Interviewer: The target is GhoS, a type V toxin-antitoxin system endoribonuclease antitoxin from Burkholderiaceae.

Target sequence: MAQFLTRVELHNATAADYEKLHTAMQQQKFSRTIPDDSGVRYHLPTAEYYSHGEIAANDVLELAKAAVRSIGKTASIITCNWTQAQWNGLPRA

Starting minibinder: SEFLEKLIRNSSARTVEKTVEAMLAAGEVTIDEVEEAFYEVYPEDDDDSTSEQYLKLMIERYKQ

Structure prediction before any mutation:
């Protein structure tokens, strides 16, 4: 099972557009929280999303593109398949 | 179907999609059989992965 981090930067967007994005991304099974090795979850920075599954990174990207389209926007998007993630300063969810 | 369940368990979402679409086009399976196998692998109460979501969206396209 692969794990992914996806970052979305909406073009020509307001704060309200980002709220719509969060809901649309959740509908595609992205999460705004990331689990540590013990399963404790932390809030990711704004417009960064965790996901997992038996899926290639390019297809994860397609799901993120679908979420962005559903709110009527375009975006710059990056998806990274990772094996180790480390962080500092993220609030516990 | 046991074949469909094994395919879904052991292949990437893109591979499952392409294989299932070919089988649907050839009349070898129905969308109802695909959906049944999907929920055997991904029971509704465990649904939280993007691979599951990808395949769910494929199934919805064929049911509309």
């Amino acid at each position: 099972m692969a794990q992914f981090l996806t970052r979305v930067e909406l073009h020509n967007a307001t704060a309200a557009d980002y709220e719509k994005l969060h809901t649309a991304m959740q509908q595609q099974k992205f999460s705004r929280t990331i689990p540590d090795d013990s399963g404790v979850r932390y809030h990711l920075p704004t417009a960064e999303y965790y996901s997992h599954g038996e899926i290639a990174a390019n297809d994860v990207l397609e799901l993120a593109k679908a979420a962005v389209r559903s709110i009527g926007k375009t975006a710059s998007i990056i998806t990274c398949n990772w094996t180790q993630a480390q962080w500092n300063g993220l609030p516990r969810a | 179907s046991e074949f469909l369940e094994k395919l879904i368990r052991n292949s990437s979402a893109r591979t499952v999609e392409k294989t299932v679409e070919a089988m649907l086009a050839a009349g070898e399976v129905t969308i109802d059989e695909v959906e049944e196998a999907f929920y055997e692998v991904y029971p509704e109460d465990d649904d939280d992965s993007t691979s599951e979501q990808y395949l769910k969206l494929m199934i919805e396209r064929y049911k509309q």

Designer: All structures and binding outcomes here are computed predictions, not measurements.

Interviewer: The binder's Q53, in its fourth helix, has no reliable contacts because the starting design has no well-defined position on the target. In what direction, if any, would Q53→R move binding?

Designer: Predicted binding stays about where it is. The mutant's placement is just as uncertain, so this says little about arginine here. The starting design remains the current lead.

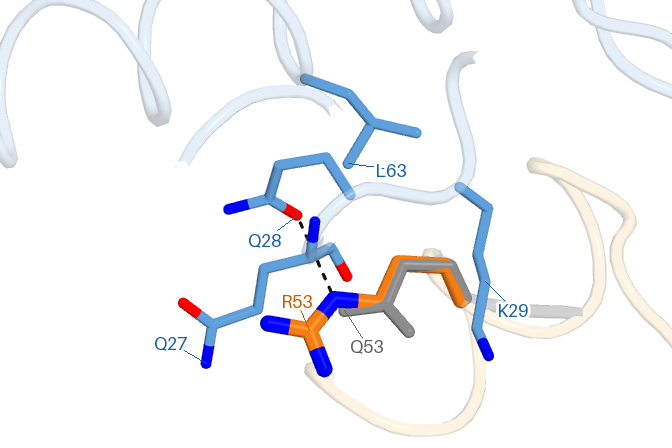
Q53→R near target Q27, Q28, K29 and L63, with the old side chain gray, the new one orange and target residues blue. Here and below, any dashes link polar atoms that lie close in one sampled model; the description keeps to bonds found in a majority of the models.

Interviewer: The binder's A13, in the second helix, also lacks known partners. Does A13→L push affinity up or down?

Designer: Down, by prediction. Leucine offers more hydrophobic surface, but no clear binding arrangement emerges, so contacts can't explain the drop.

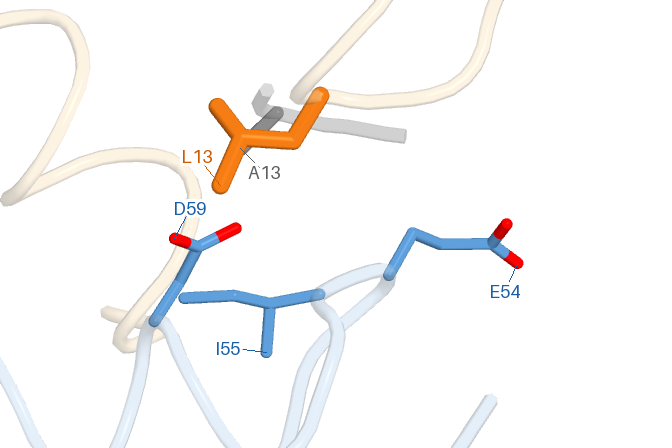
A13→L near target E54, I55 and D59.

Interviewer: T50, in the binder's fourth helix, has no dependable contacts either. Is T50→A a stronger binder, a weaker one, or no change?

Designer: A stronger binder, as modelled, and it becomes the current lead. The complex now takes a definite shape, with A50 forming a backbone-to-backbone hydrogen bond to the target's H52 and resting against its I55. Alanine is smaller than threonine and favors helices more, which may let the backbone approach the target's strand.

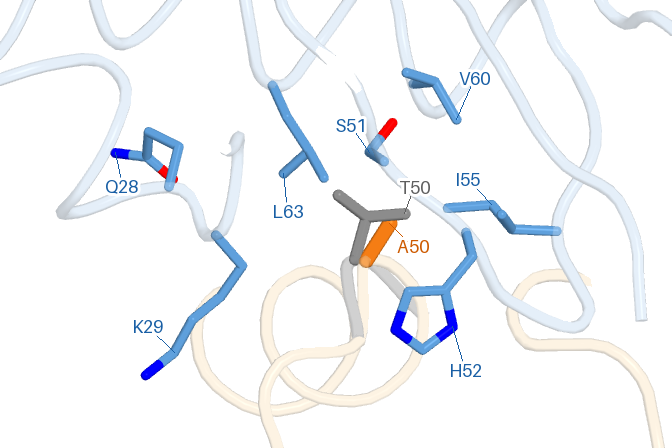
T50→A among target residues including H52, I55 and V60.

Interviewer: In that lead, the binder's Q53 hydrogen-bonds to the target's Q28 and lies against Q28, K29 and L63. Which way does binding move with Q53→E?

Designer: Sharply downward in the prediction, and the placement becomes uncertain. Glutamate has nearly the same shape, but it cannot donate a hydrogen bond, and its charge may be costly beside the target's L63.

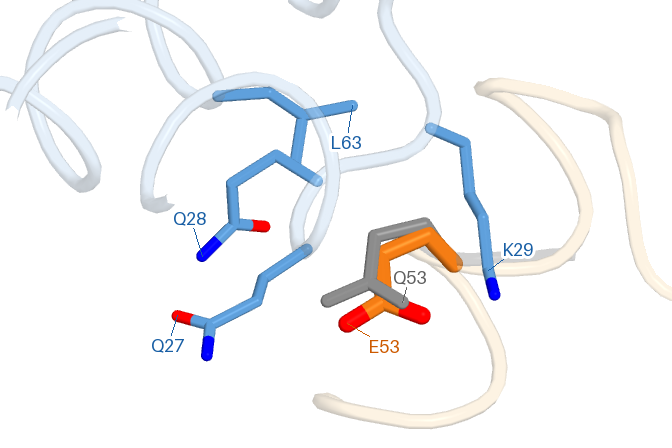
Q53→E near target Q27, Q28, K29 and L63.

Interviewer: The binder's Y54 leans on the target's I55 and D59. Where, if anywhere, would Y54→A take binding?

Designer: Far lower, by computation, with no convincing complex left. A methyl group probably cannot cover the surface that the aromatic ring does.

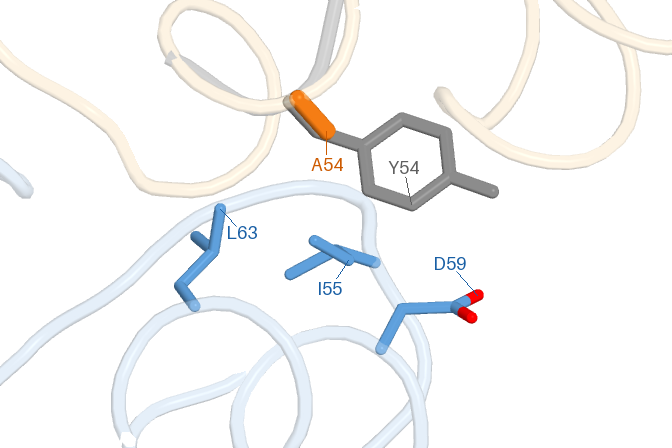
Y54→A overlaid on the lead's complex, with target I55, D59 and L63.

Interviewer: R14, in the binder's second helix, forms a salt bridge with the target's D59. What's your view of R14→F, up or down?

Designer: Predicted affinity goes a long way down, and the binder has no clear position. Phenylalanine removes the positive partner and would put a bulky nonpolar ring beside an acid, a likely mismatch.

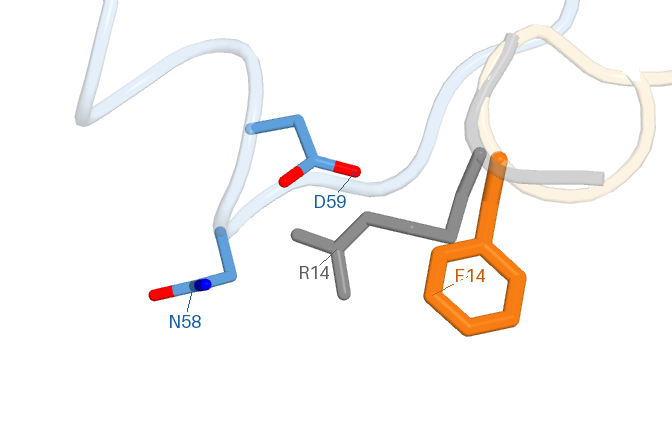
R14→F near target N58 and D59.

Interviewer: The binder's loop residue S49 only brushes the target's K29, H52 and G53. How would you sort S49→T: stronger, weaker or unchanged?

Designer: Much weaker, as predicted, and the docking is no longer reliable. Such light contacts don't explain that. Perhaps threonine's branch disturbs the turn into the fourth helix.

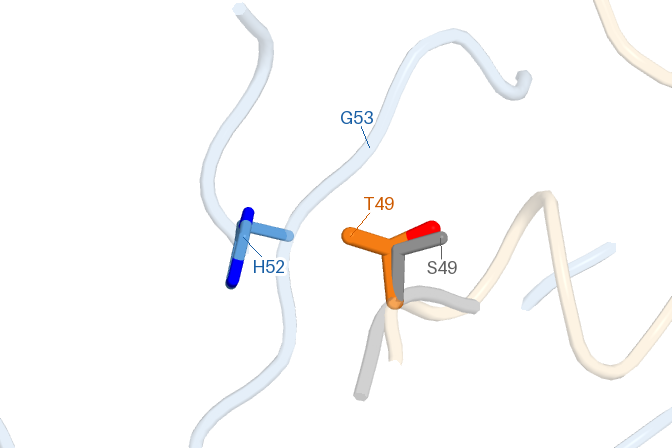
S49→T near target H52 and G53.

Interviewer: The binder's A50 bonds to the backbone of the target's H52 and touches I55. Which direction does binding take with A50→D?

Designer: Steeply downward in the model, which finds no settled arrangement. Aspartate would bring extra bulk and a charge into what looks like a tight, partly nonpolar spot.

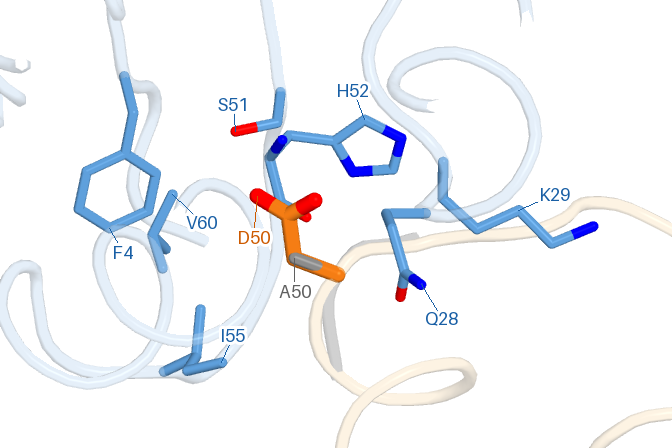
A50→D overlaid on the lead's complex, with target residues including H52, I55 and V60.

Interviewer: The binder's S51, in the fourth helix, hydrogen-bonds to the backbone of the target's E54. Would S51→M move binding, and which way?

Designer: Downward, the prediction says, and the binder's position becomes doubtful. Methionine lacks the hydroxyl and may be too long to sit so near the target's main chain.

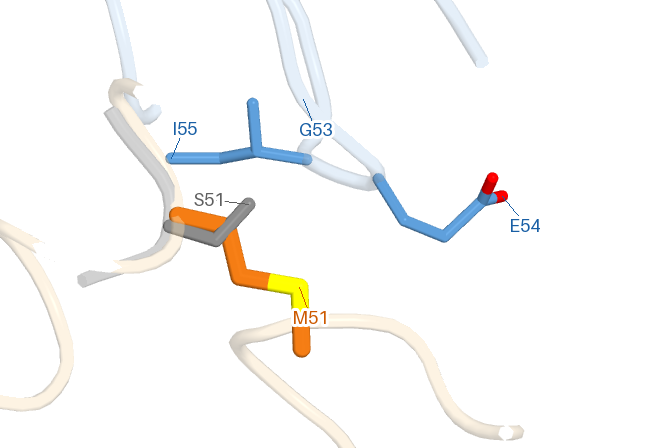
S51→M near target G53, E54 and I55.

Interviewer: Back at the binder's A50, which meets the target's H52 and I55, does A50→G raise affinity or lower it?

Designer: It greatly lowers predicted affinity and leaves no trustworthy complex. Glycine could still make the backbone bond, but it has no methyl group to set against the target's I55, and it probably loosens the helix. Small size alone seems insufficient.

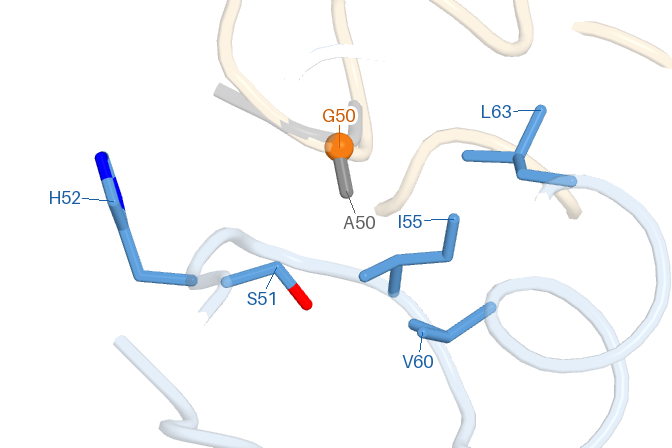
A50→G overlaid on the lead's complex, with target residues including H52, I55 and V60.

Interviewer: The binder's Q53 has its hydrogen bond to the target's Q28 and its packing with K29 and L63. Which bin for Q53→M: stronger, weaker or no change?

Designer: Far weaker by prediction, with the placement unresolved. Methionine could supply packing but not the polar bond. Together with glutamate, that suggests the amide matters once the binder is docked. Arginine appears only in the undocked starting design, so it isn't a comparable test.

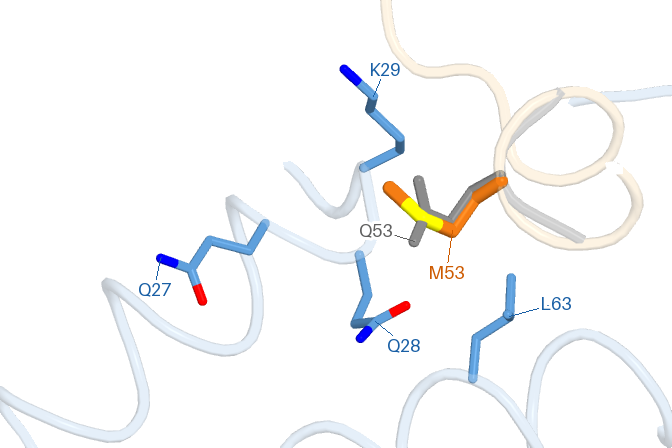
Q53→M overlaid on the lead's complex, with target Q27, Q28, K29 and L63.

Interviewer: And which way does binding go with A50→R, at the binder position beside the target's H52 and I55?

Designer: Strongly downward, as computed, again without a defined complex. Arginine probably doesn't fit. With threonine, aspartate and glycine also ranking below alanine, the site appears to have room for about a methyl group and to benefit from one.

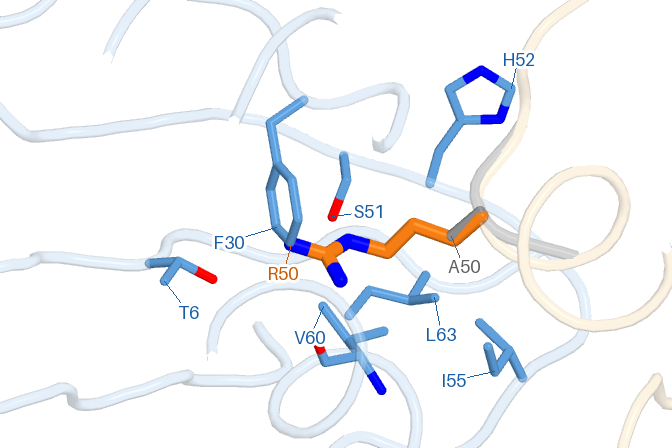
A50→R overlaid on the lead's complex, with target residues including F30, H52 and I55.

Interviewer: E52, in the binder's fourth helix, just grazes the target's K29. In what direction, if any, would E52→Y shift binding?

Designer: Upward, by a large predicted margin, and this mutant becomes the current lead. Y52 settles against the target's K29, plausibly laying its ring along the lysine's hydrocarbon stem. The binder's loop residue D48 also gains a salt bridge with the target's R41, packing against its Y50 and a backbone-to-backbone hydrogen bond with its H52. Some of the benefit may therefore come from a better-seated loop.

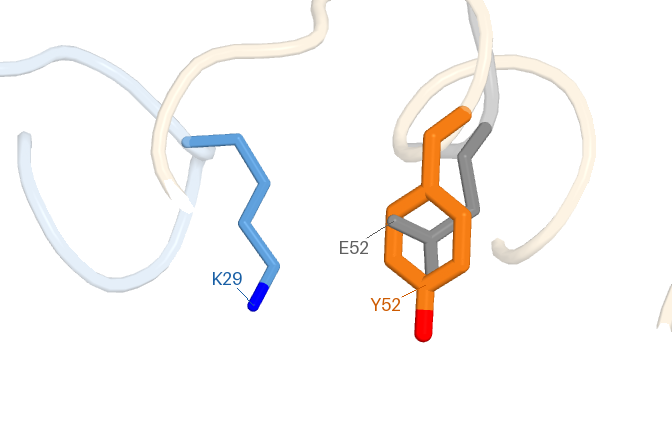
E52→Y beside target K29.

Interviewer: The binder's A13 now makes a backbone-to-backbone hydrogen bond with the target's E54 and sits against I55. Do you expect A13→V to push affinity up or down?

Designer: Up, in the prediction, so it joins A50 and Y52 in the current lead. V13 keeps those contacts, and the binder's S51 bonds to the target's E54 backbone again, a link missing from the preceding lead. Valine may fit the target's I55 more snugly. Leucine could be too long, though its setback comes in the undocked design, which limits the comparison.

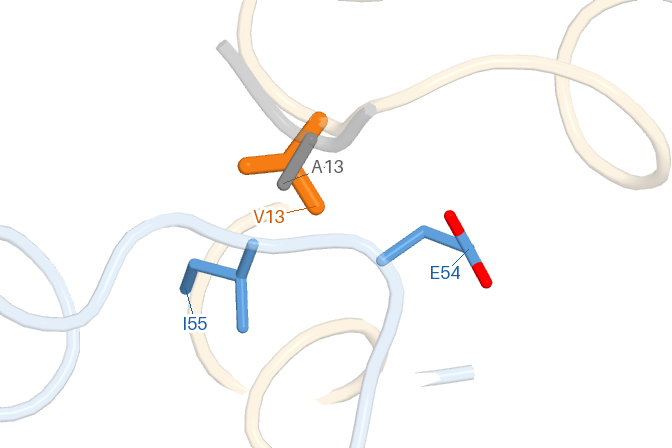
A13→V near target E54 and I55.

Interviewer: The binder's R14 still pairs with the target's D59. Does R14→A count as stronger, weaker or unchanged?

Designer: Weaker, as modelled. A14 makes no consistent contact with the target. Both alanine and phenylalanine give up the salt bridge and fare worse, which suggests the charge pairing is useful.

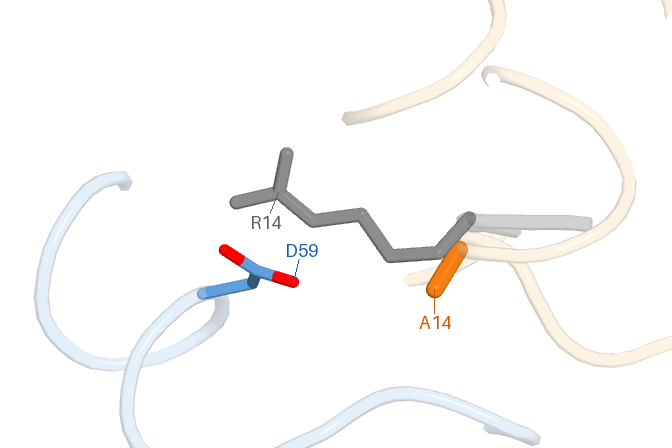
R14→A near target D59.

Interviewer: With the binder's S51 bonded to the backbone of the target's E54, which direction does binding move with S51→E?

Designer: Far downward, by prediction. E51 still bonds to that backbone and presses against the target's G53 and E54. The binder's V13 newly touches the target's D59, and its Y54 reaches L63. But V13 loses its backbone bond to the target's E54, while the binder's D45 and D48 lose their salt bridges with the target's K29 and R41. The longer side chain seems to shift the binder, and the new packing apparently doesn't compensate.

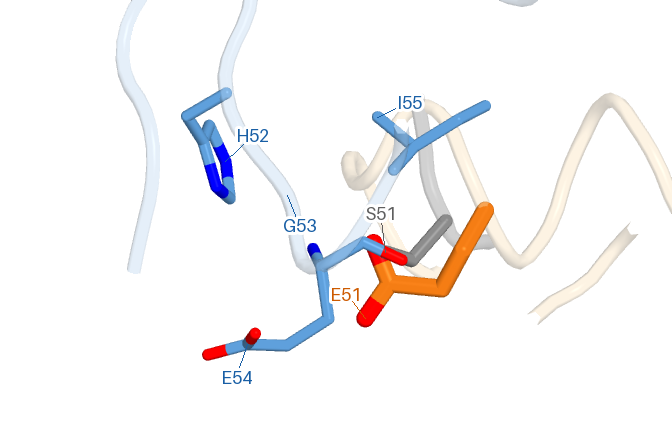
S51→E near target H52, G53, E54 and I55.

Interviewer: Starting from that same binder serine and its bond to the target's E54, where would S51→L send binding?

Designer: Far down in the model, with no credible placement. Methionine, glutamate and leucine are all larger than serine and all do worse, even when the hydrogen bond survives. Limited space is the likeliest shared cause.

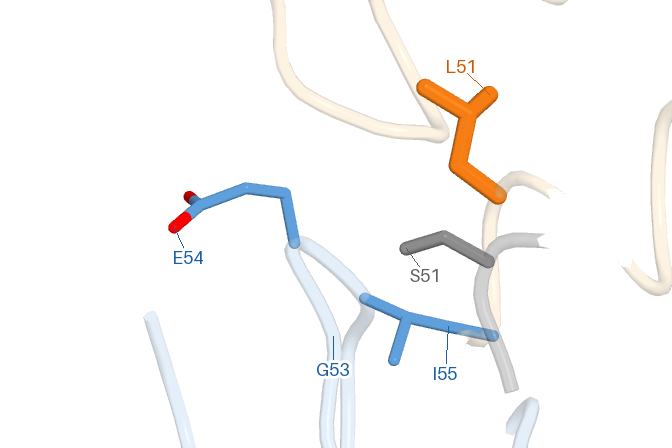
S51→L overlaid on the lead's complex, with target G53, E54 and I55.

Interviewer: Which design comes out best overall?

Designer: The one carrying T50→A, E52→Y and A13→V. It has a confidently modelled interface and is predicted to bind far better than the start.

Its sequence is: SEFLEKLIRNSSVRTVEKTVEAMLAAGEVTIDEVEEAFYEVYPEDDDDSASYQYLKLMIERYKQ

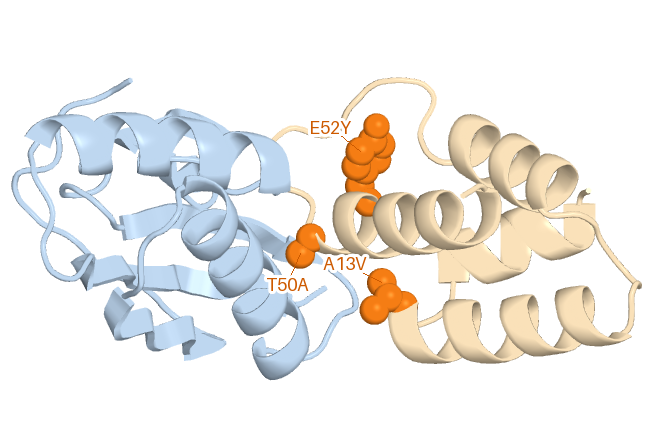
The whole final complex, with the target pale blue, the binder pale orange and side chains that differ from the start as orange spheres.

Interviewer: What does this target want from a binder?

Designer: The predictions favor a close approach to the target's stretch from H52 to I55, held by hydrogen bonds to its backbone. On the binder, that means alanine at 50, a small polar serine at 51, and a compact hydrophobic valine at 13. Aromatic rings are favored alongside, with Y52 on the target's K29 and Y54 on its I55 and D59.

Polar partners complete the modelled interface. The binder's Q53 offers a neutral amide to the target's Q28, and R14 a positive charge to its D59. The binder's acidic D45 and D48 pair with the target's K29 and R41, though neither aspartate is tested by mutation.

The predictions argue against enlarging binder positions 49, 50 or 51, putting glycine at 50, removing the ring at 54 or the charge at 14, and trading the amide at 53 for an acidic or nonpolar group.